# A minibinder against a bacterial putative zinc protease domain

The starting design is a helical minibinder of 63 residues, modelled against the strands and loops of a bacterial putative ATP-dependent zinc protease domain-containing protein. Every structure and binding effect here comes from prediction rather than measurement.

Target sequence: MPDGHASRSRGRDGIGDRQRGSTDERTRGVDTRRARLDVIGWREWVTLTDWGVARIKAKIDTGARTSALHAFRLEEYRVDGRPWVRFEIHPHQRSKADALVVTAPVREYRRVKSSNGLVQQRPVVRTSLTVAGHTFPVDLTLTNRDEMGFRMLIGRAALRRRFLIDPAASFLGGH

Starting binder: MTAREIYEKQLKKFIKETGGKLTLKSIQKFVKDFRKEVSPLITRKEYNNYYSEFIREAIKLQK

The two are predicted to dock like this:
């Protein structure tokens, strides 16, 4: 059931802990696990499915646990005393085409140290991410600037147990 | 009635009834009443823009 507004996605992490049926992991398996994972490049086109962002460029950033998204015109507000954000996503670097407005509840705030040493609190929201044919929930730290020309960075929490990274490749997932 | 006129009417009603207070209940009522009147007239993108404007107006009222 949607939560009463029609405009934003809801982060559905959907599945709590799965029932554990198997008791052991006798495989030695770094090679076995790597053989099962799809490969993506150091940058990919991704979809923010619940928000209707069909295509946005993301850089893989294994140095960060949590993914990040440049949020434009960010405003915080409250619903029943709980924090929410309203912001814009601009998928294109030189155009406002396909820009959209999102509202979402804040899941948490993260302290982020900028390159000049200042510590900032940044809101974290959740949505669904599609990359290379895989759709899954992701937490996004909302930032106020691009990182190295990218609207979006994909961190380790989104990558673990899903992908191997080929640092020599781009856009292996297509789009 | 245009979608803009419907929106302005529903925003005015929301302000009168709630003073601009955002709760799940007040949002749900606004959304229900607004979508009922506007849905055949506008796209999903246009609806999302009106909803964002509604949130921004409510923020202004909260000072």
């Amino acid at each position: 059931m949607p939560d009463g507004h029609a405009s934003r996605s809801r982060g559905r992490d959907g599945i709590g802990d799965r029932q554990r049926g198997s008791t052991d992991e006798r495989t030695r398996g770094v090679d076995t696990r790597r053989a099962r994972l799809d490969v993506i490049g150091w940058r990919e086109w991704v979809t923010l499915t619940d928000w209707g962002v069909a295509r946005i460029k993301a850089k893989i950033d294994t140095g960060a646990r949590t993914s990040a998204l440049h949020a434009f015109r960010l405003e915080e507000y409250r619903v029943d005393g709980r924090p929410w954000v309203r912001f814009e996503i601009h998928p294109h670097q030189r155009s406002k085409a396909d820009a959209l407005v999102v509202t979402a509840p804040v899941r948490e705030y993260r302290r982020v140290k900028s390159s000049n040493g200042l510590v900032q609190q940044r809101p974290v929201v959740r949505t669904s991410l599609t990359v290379a044919g895989h759709t899954f929930p992701v937490d996004l730290t909302l930032t106020n600037r691009d990182e190295m020309g990218f609207r979006m960075l994909i961190g380790r929490a989104a990558l673990r147990r899903r992908f191997l990274i080929d640092p020599a490749a781009s856009f292996l997932g297509g789009h | 009635m245009t979608a803009r006129e419907i929106y302005e009417k529903q925003l005015k009603k929301f302000i009168k009834e709630t003073g601009g207070k955002l709760t799940l209940k007040s949002i749900q009522k606004f959304v229900k009443d607004f979508r009922k009147e506007v849905s055949p007239l506008i796209t999903r993108k246009e609806y999302n823009n009106y909803y964002s404007e509604f949130i921004r107006e409510a923020i202004k009222l909260q000072k």

The binder's loop sets L22 against target Y77 and V79, with a backbone-to-backbone hydrogen bond to target D80, on which binder T23 also rests. From helix 2, L24 and I27 meet target V79. Helix 3 lays Y51 on target T103, S52 by target R86 and V101, R56 by target E75 and R86, and I55 and I59 on target Y77.

## The loop and the helices around it

What happens if a candidate combines the binder mutations L24E and Y51V? L24 touches target V79 and hydrogen-bonds through its backbone to target D80, while Y51 rests on target T103.

Prediction: a large loss. The binder can no longer be placed reliably, and this candidate alone cannot tell us which mutation is responsible.

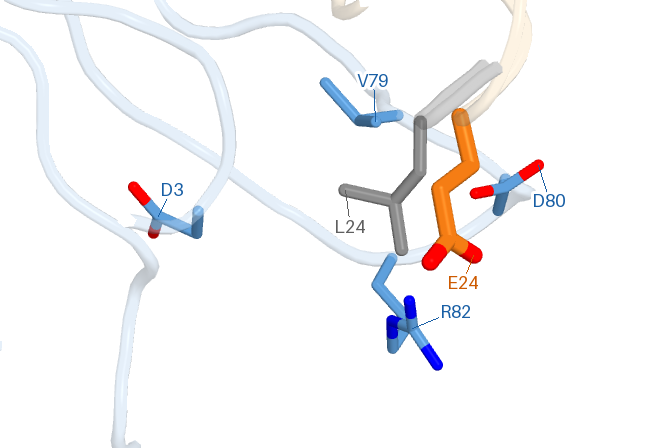
L24E overlaid on the earlier pose near target D3, V79, D80 and R82, with the old side chain gray, the new one orange and target residues blue. The close-ups each come from a single predicted structure, whose polar contacts are dashed; the description keeps to bonds found in a majority of the models.

How does I59L fare, exchanging the isoleucine on target Y77 for its isomer?

Prediction: it is strongly disfavored by the calculation, and no dependable pose emerges. Leucine is similarly hydrophobic but branches differently, so shape may matter against this ring.

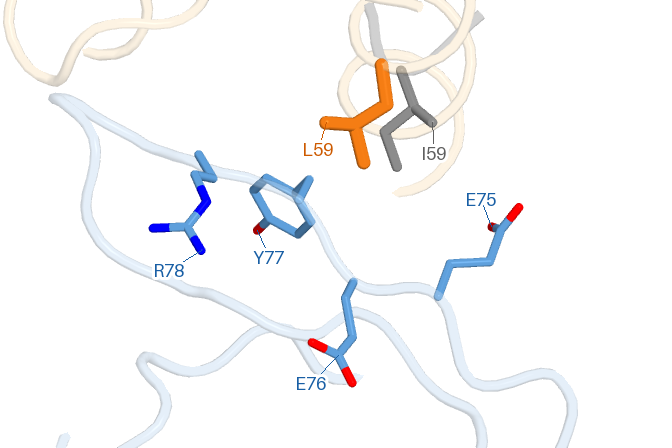
I59L overlaid on the earlier pose, beside target E75, E76, Y77 and R78.

What about Q62V, near the end of helix 3, where glutamine only grazes target R78?

Prediction: a large loss, with the binder's placement uncertain. So faint an original contact does not explain the result.

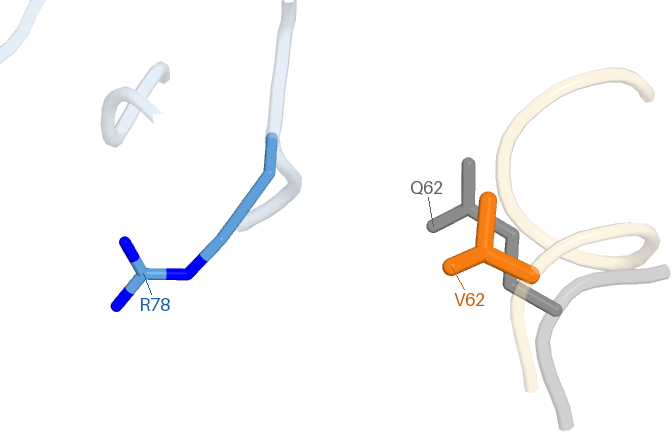
Q62V overlaid on the earlier pose, beside target R78.

What does L22P do to the loop, where leucine lies on target Y77 and V79 and pairs its backbone with target D80?

Prediction: it is expected to destabilize the complex severely, leaving no trustworthy pose. Proline lacks a backbone NH and restricts the chain, which could upset both the pairing and the packing.

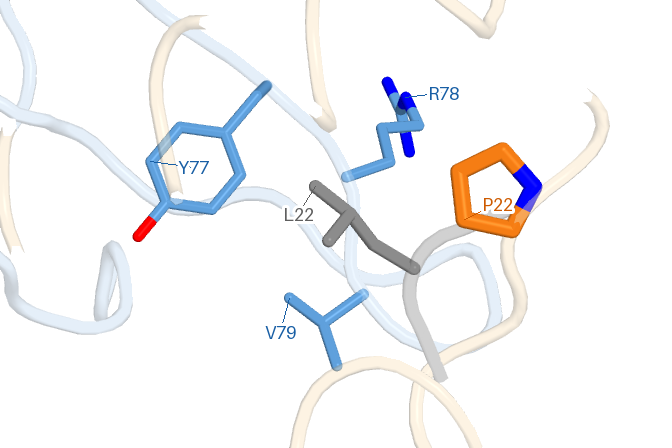
L22P overlaid on the earlier pose, beside target Y77, R78 and V79.

And Y51V by itself, replacing the ring on target T103?

Prediction: very harmful, with no reliable placement. Valine may be too short to reach the target. This mutation could account for the earlier paired loss, leaving the effect of L24E open.

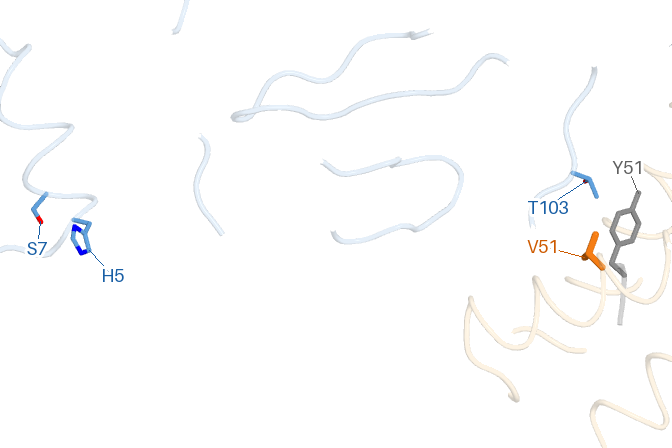
Y51V with target H5, S7 and T103.

Suppose the leucine on target Y77 and V79 becomes aromatic: what follows from L22F?

Prediction: the calculation strongly disfavors it and settles on no convincing pose. Hydrophobicity alone seems insufficient here.

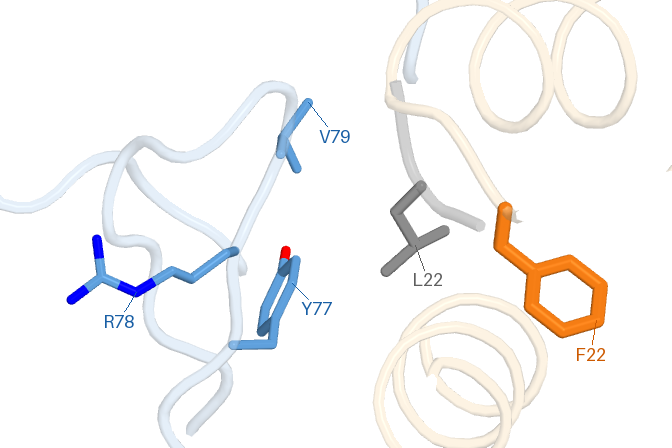
L22F overlaid on the earlier pose, beside target Y77, R78 and V79.

What comes of Y7F, which removes a hydroxyl from a helix 1 residue with no lasting target contact?

Prediction: a gain, and this candidate replaces the starting design as the running best. F7 makes no lasting contact either, but binder R56 no longer sits near the like-charged target R73. A subtle change in helix packing might ease that repulsion.

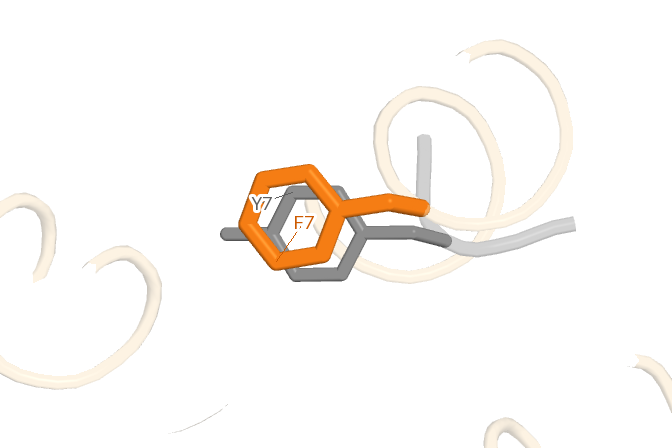
Y7F, with no target residue near enough to draw.

## Around target E75, R86 and D80

With F7 in place, how does R56W fare? The arginine lies against target E75 and R86, forming a salt bridge with the former while sharing the latter's charge.

Prediction: it is expected to diminish binding sharply. The pose shifts, and W56 touches target E75 without a salt bridge. The charge pair probably outweighs any repulsion from target R86.

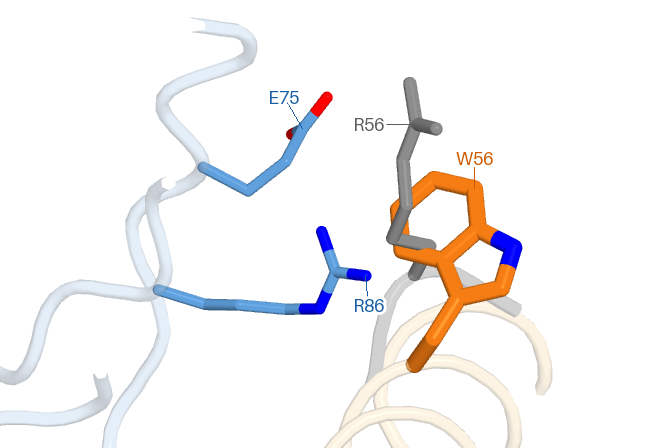
R56W with target E75 and R86.

What if L24E is paired with Y47F? In the running best, L24 hydrogen-bonds through its backbone to target D80, and Y47 in helix 3 has no persistent target contact.

Prediction: the pair is favored by the calculation, and both mutations join the running best. E24 keeps the backbone bond despite bringing its negative charge near target D80, while F47 still has no regular partner. Elsewhere, binder K45 gains a hydrogen bond to the backbone of target A99. That bond may contribute, but neither mutation can be credited separately.

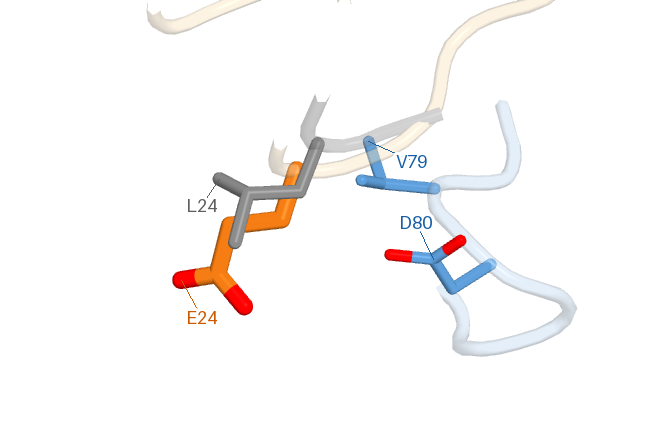
L24E with target V79 and D80.

What, then, does E24S do, replacing the acid that sits near target D80 and bonds to it through the backbone?

Prediction: essentially no change, so the running best keeps E24. Serine retains the backbone bond, removes the like charge and adds a hydrogen bond to target D80, but binder T23 loses its packing there. These effects may cancel.

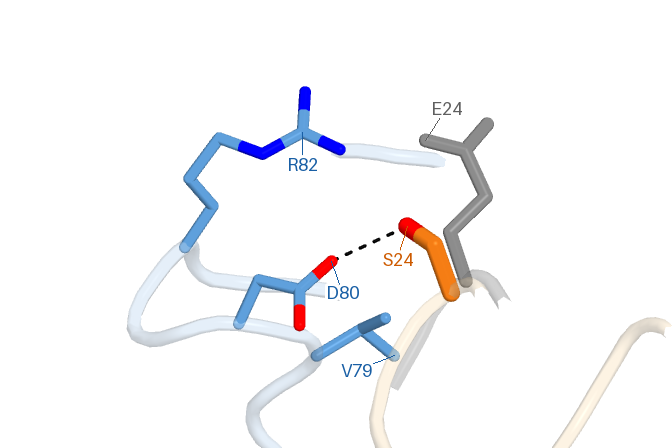
E24S with target V79, D80 and R82.

## Helix 3 and the loop along the target's strands

How do T23Y and S52T fare together? T23 rests on target D80, while S52 hydrogen-bonds to target R86 and touches target V101.

Prediction: a large loss. Y23 only brushes target V79 and D80, and T52 stays on target V101 without the hydrogen bond. Binder K45 also lets go of target A99, and binder Y51 of target T103. Either mutation, or both, could be responsible.

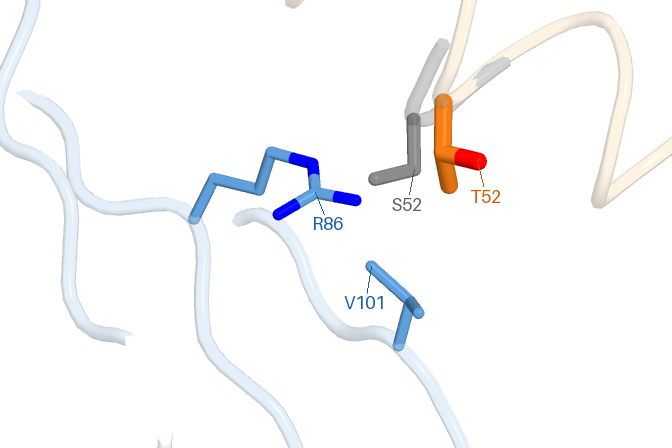
S52T with target R86 and V101.

What about S52V alone, at that same serine beside target R86 and V101?

Prediction: it is expected to destabilize the complex greatly. Valine touches target V101 but cannot hydrogen-bond to target R86, and the same binder K45 and Y51 contacts disappear. Threonine has a hydroxyl yet shows this pattern too, so the branching they share may crowd helix 3 out of position.

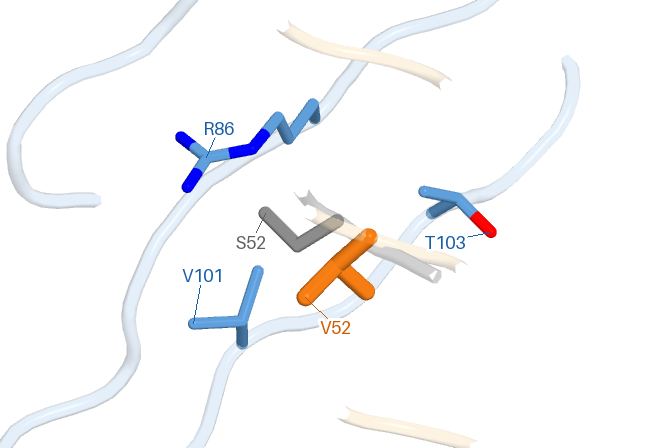
S52V with target R86, V101 and T103.

How does L22F behave in the present running best, where leucine touches target Y77 and pairs its backbone with target D80?

Prediction: again strongly disfavored. This time F22 is modelled on target Y77 and V79 with the backbone bond intact, but binder K45 loses its bond to target A99. Accommodating the larger ring may disturb the fit elsewhere.

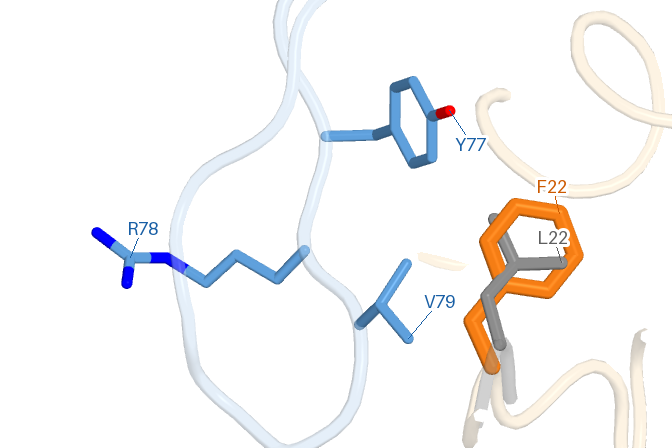
L22F near target Y77, R78 and V79, with the old binder overlaid on the new pose.

What happens with Y51T, which puts a small hydroxyl-bearing residue in place of the tyrosine on target T103?

Prediction: a large loss, and the binding pose becomes uncertain. Together with Y51V, this suggests that the ring's reach or broad surface matters.

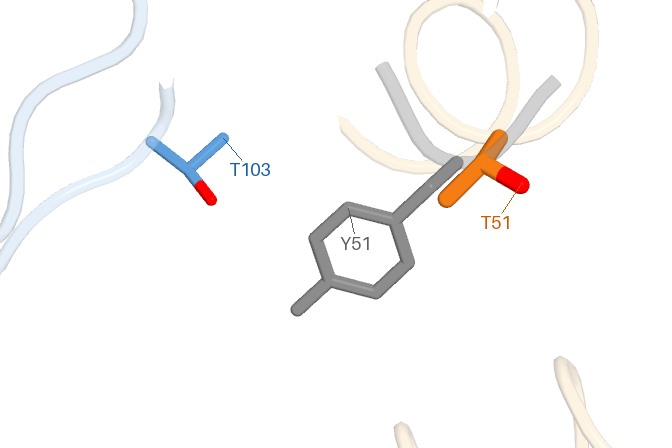
Y51T with target T103.

And T23V, which swaps a hydroxyl for a methyl on the loop residue lying against target D80?

Prediction: it is expected to diminish binding. Valine only skims target V79 and D80. Since the shapes are similar, threonine's polarity probably suits the neighboring acid better.

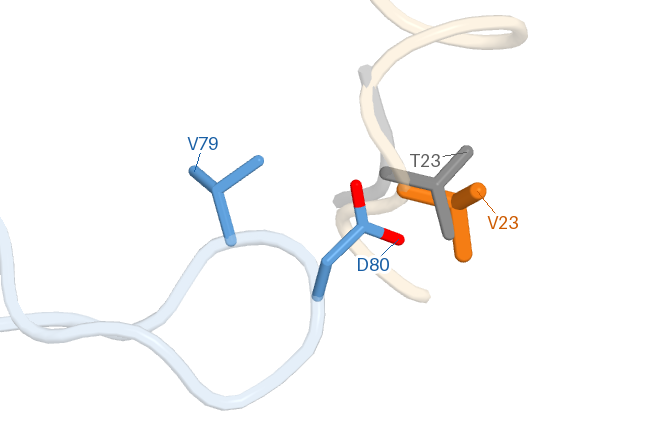
T23V with target V79 and D80.

## Around target A99 and V101

What follows from reversing a charge with K45E, where the helix 3 lysine hydrogen-bonds to the backbone of target A99?

Prediction: a loss. E45 makes only glancing contact with target A99 and L100. Its side chain cannot donate a hydrogen bond to a backbone carbonyl, and nearby target D98 may repel it.

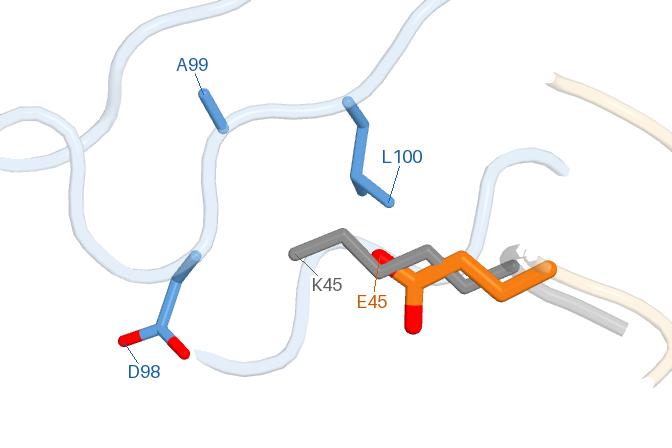
K45E with target D98, A99 and L100.

One helical turn along, what does N48F do, given that asparagine lightly touches target V101?

Prediction: the calculation disfavors it. F48 finds no lasting target contact, so it may add hydrophobic surface without burying it, though the contacts offer little explanation.

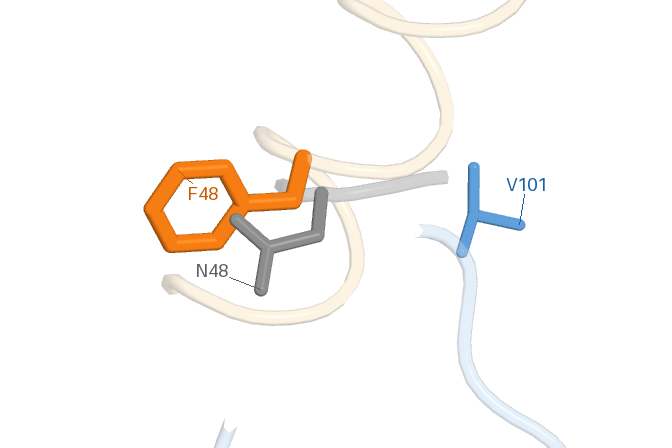
N48F with target V101.

## The helices behind the contact surface

How about F54M, at a helix 3 position with no sustained target contact?

Prediction: it is expected to boost binding, and M54 enters the running best. Methionine makes no sustained contact either, so the interface does not explain the gain. Its flexibility might help the binder's helices settle together.

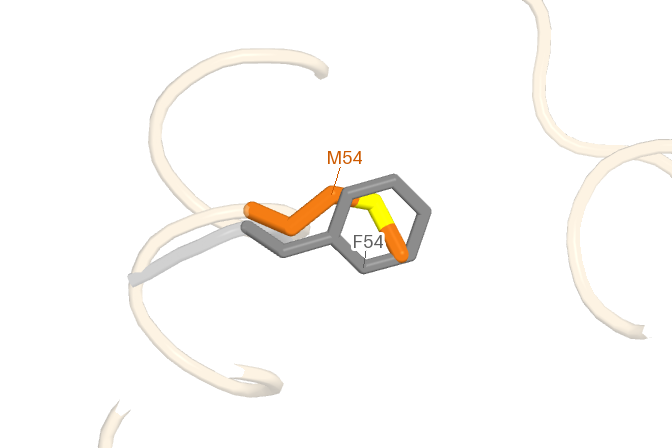
F54M, with no target residue near enough to draw.

And what does L41M do in helix 2, where leucine likewise has no regular partner on the target?

Prediction: harmless but no real gain, so L41 stays. M41 does not engage the target steadily either, and the position seems to accept either hydrophobic side chain.

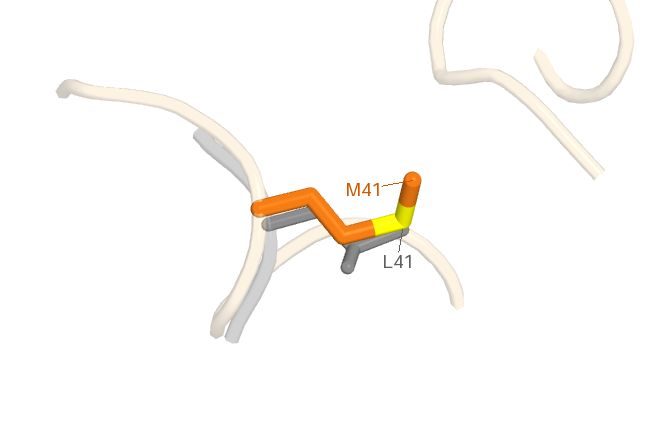
L41M, with no target residue close enough to show.

## The whole interface

The overall best design carries Y7F, L24E, Y47F and F54M. It shows a large predicted gain over the start, with a confidently modelled interface.

Final binder: MTAREIFEKQLKKFIKETGGKLTEKSIQKFVKDFRKEVSPLITRKEFNNYYSEMIREAIKLQK

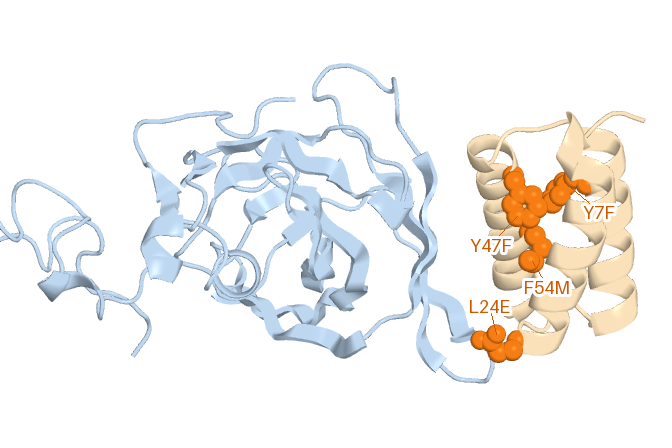
The final complex, with the target pale blue, the binder pale orange and side chains that differ from the start as orange spheres.

What does this target want from a binder? At target Y77, V79 and D80, the predictions favor aliphatic packing beside backbone hydrogen bonds: leucine at binder position 22, polar threonine at 23 and isoleucine at 59. Binder I27 and I55 share this patch but are untested. Position 24 is more permissive, keeping its backbone bond as leucine, glutamate or serine.

Along helix 3, the predictions favor a donor such as K45 for the backbone of target A99, the ring of Y51 on target T103, small unbranched S52 by target R86, and positive R56 opposite target E75. Among the mutations tried, gains come with these side chains left intact, and each involves a conservative change away from direct contact.

The calculations argue against proline or phenylalanine at binder position 22, valine at 23 or 62, glutamate at 45, phenylalanine at 48, valine or threonine at 51, branching at 52, tryptophan at 56, and even leucine at 59.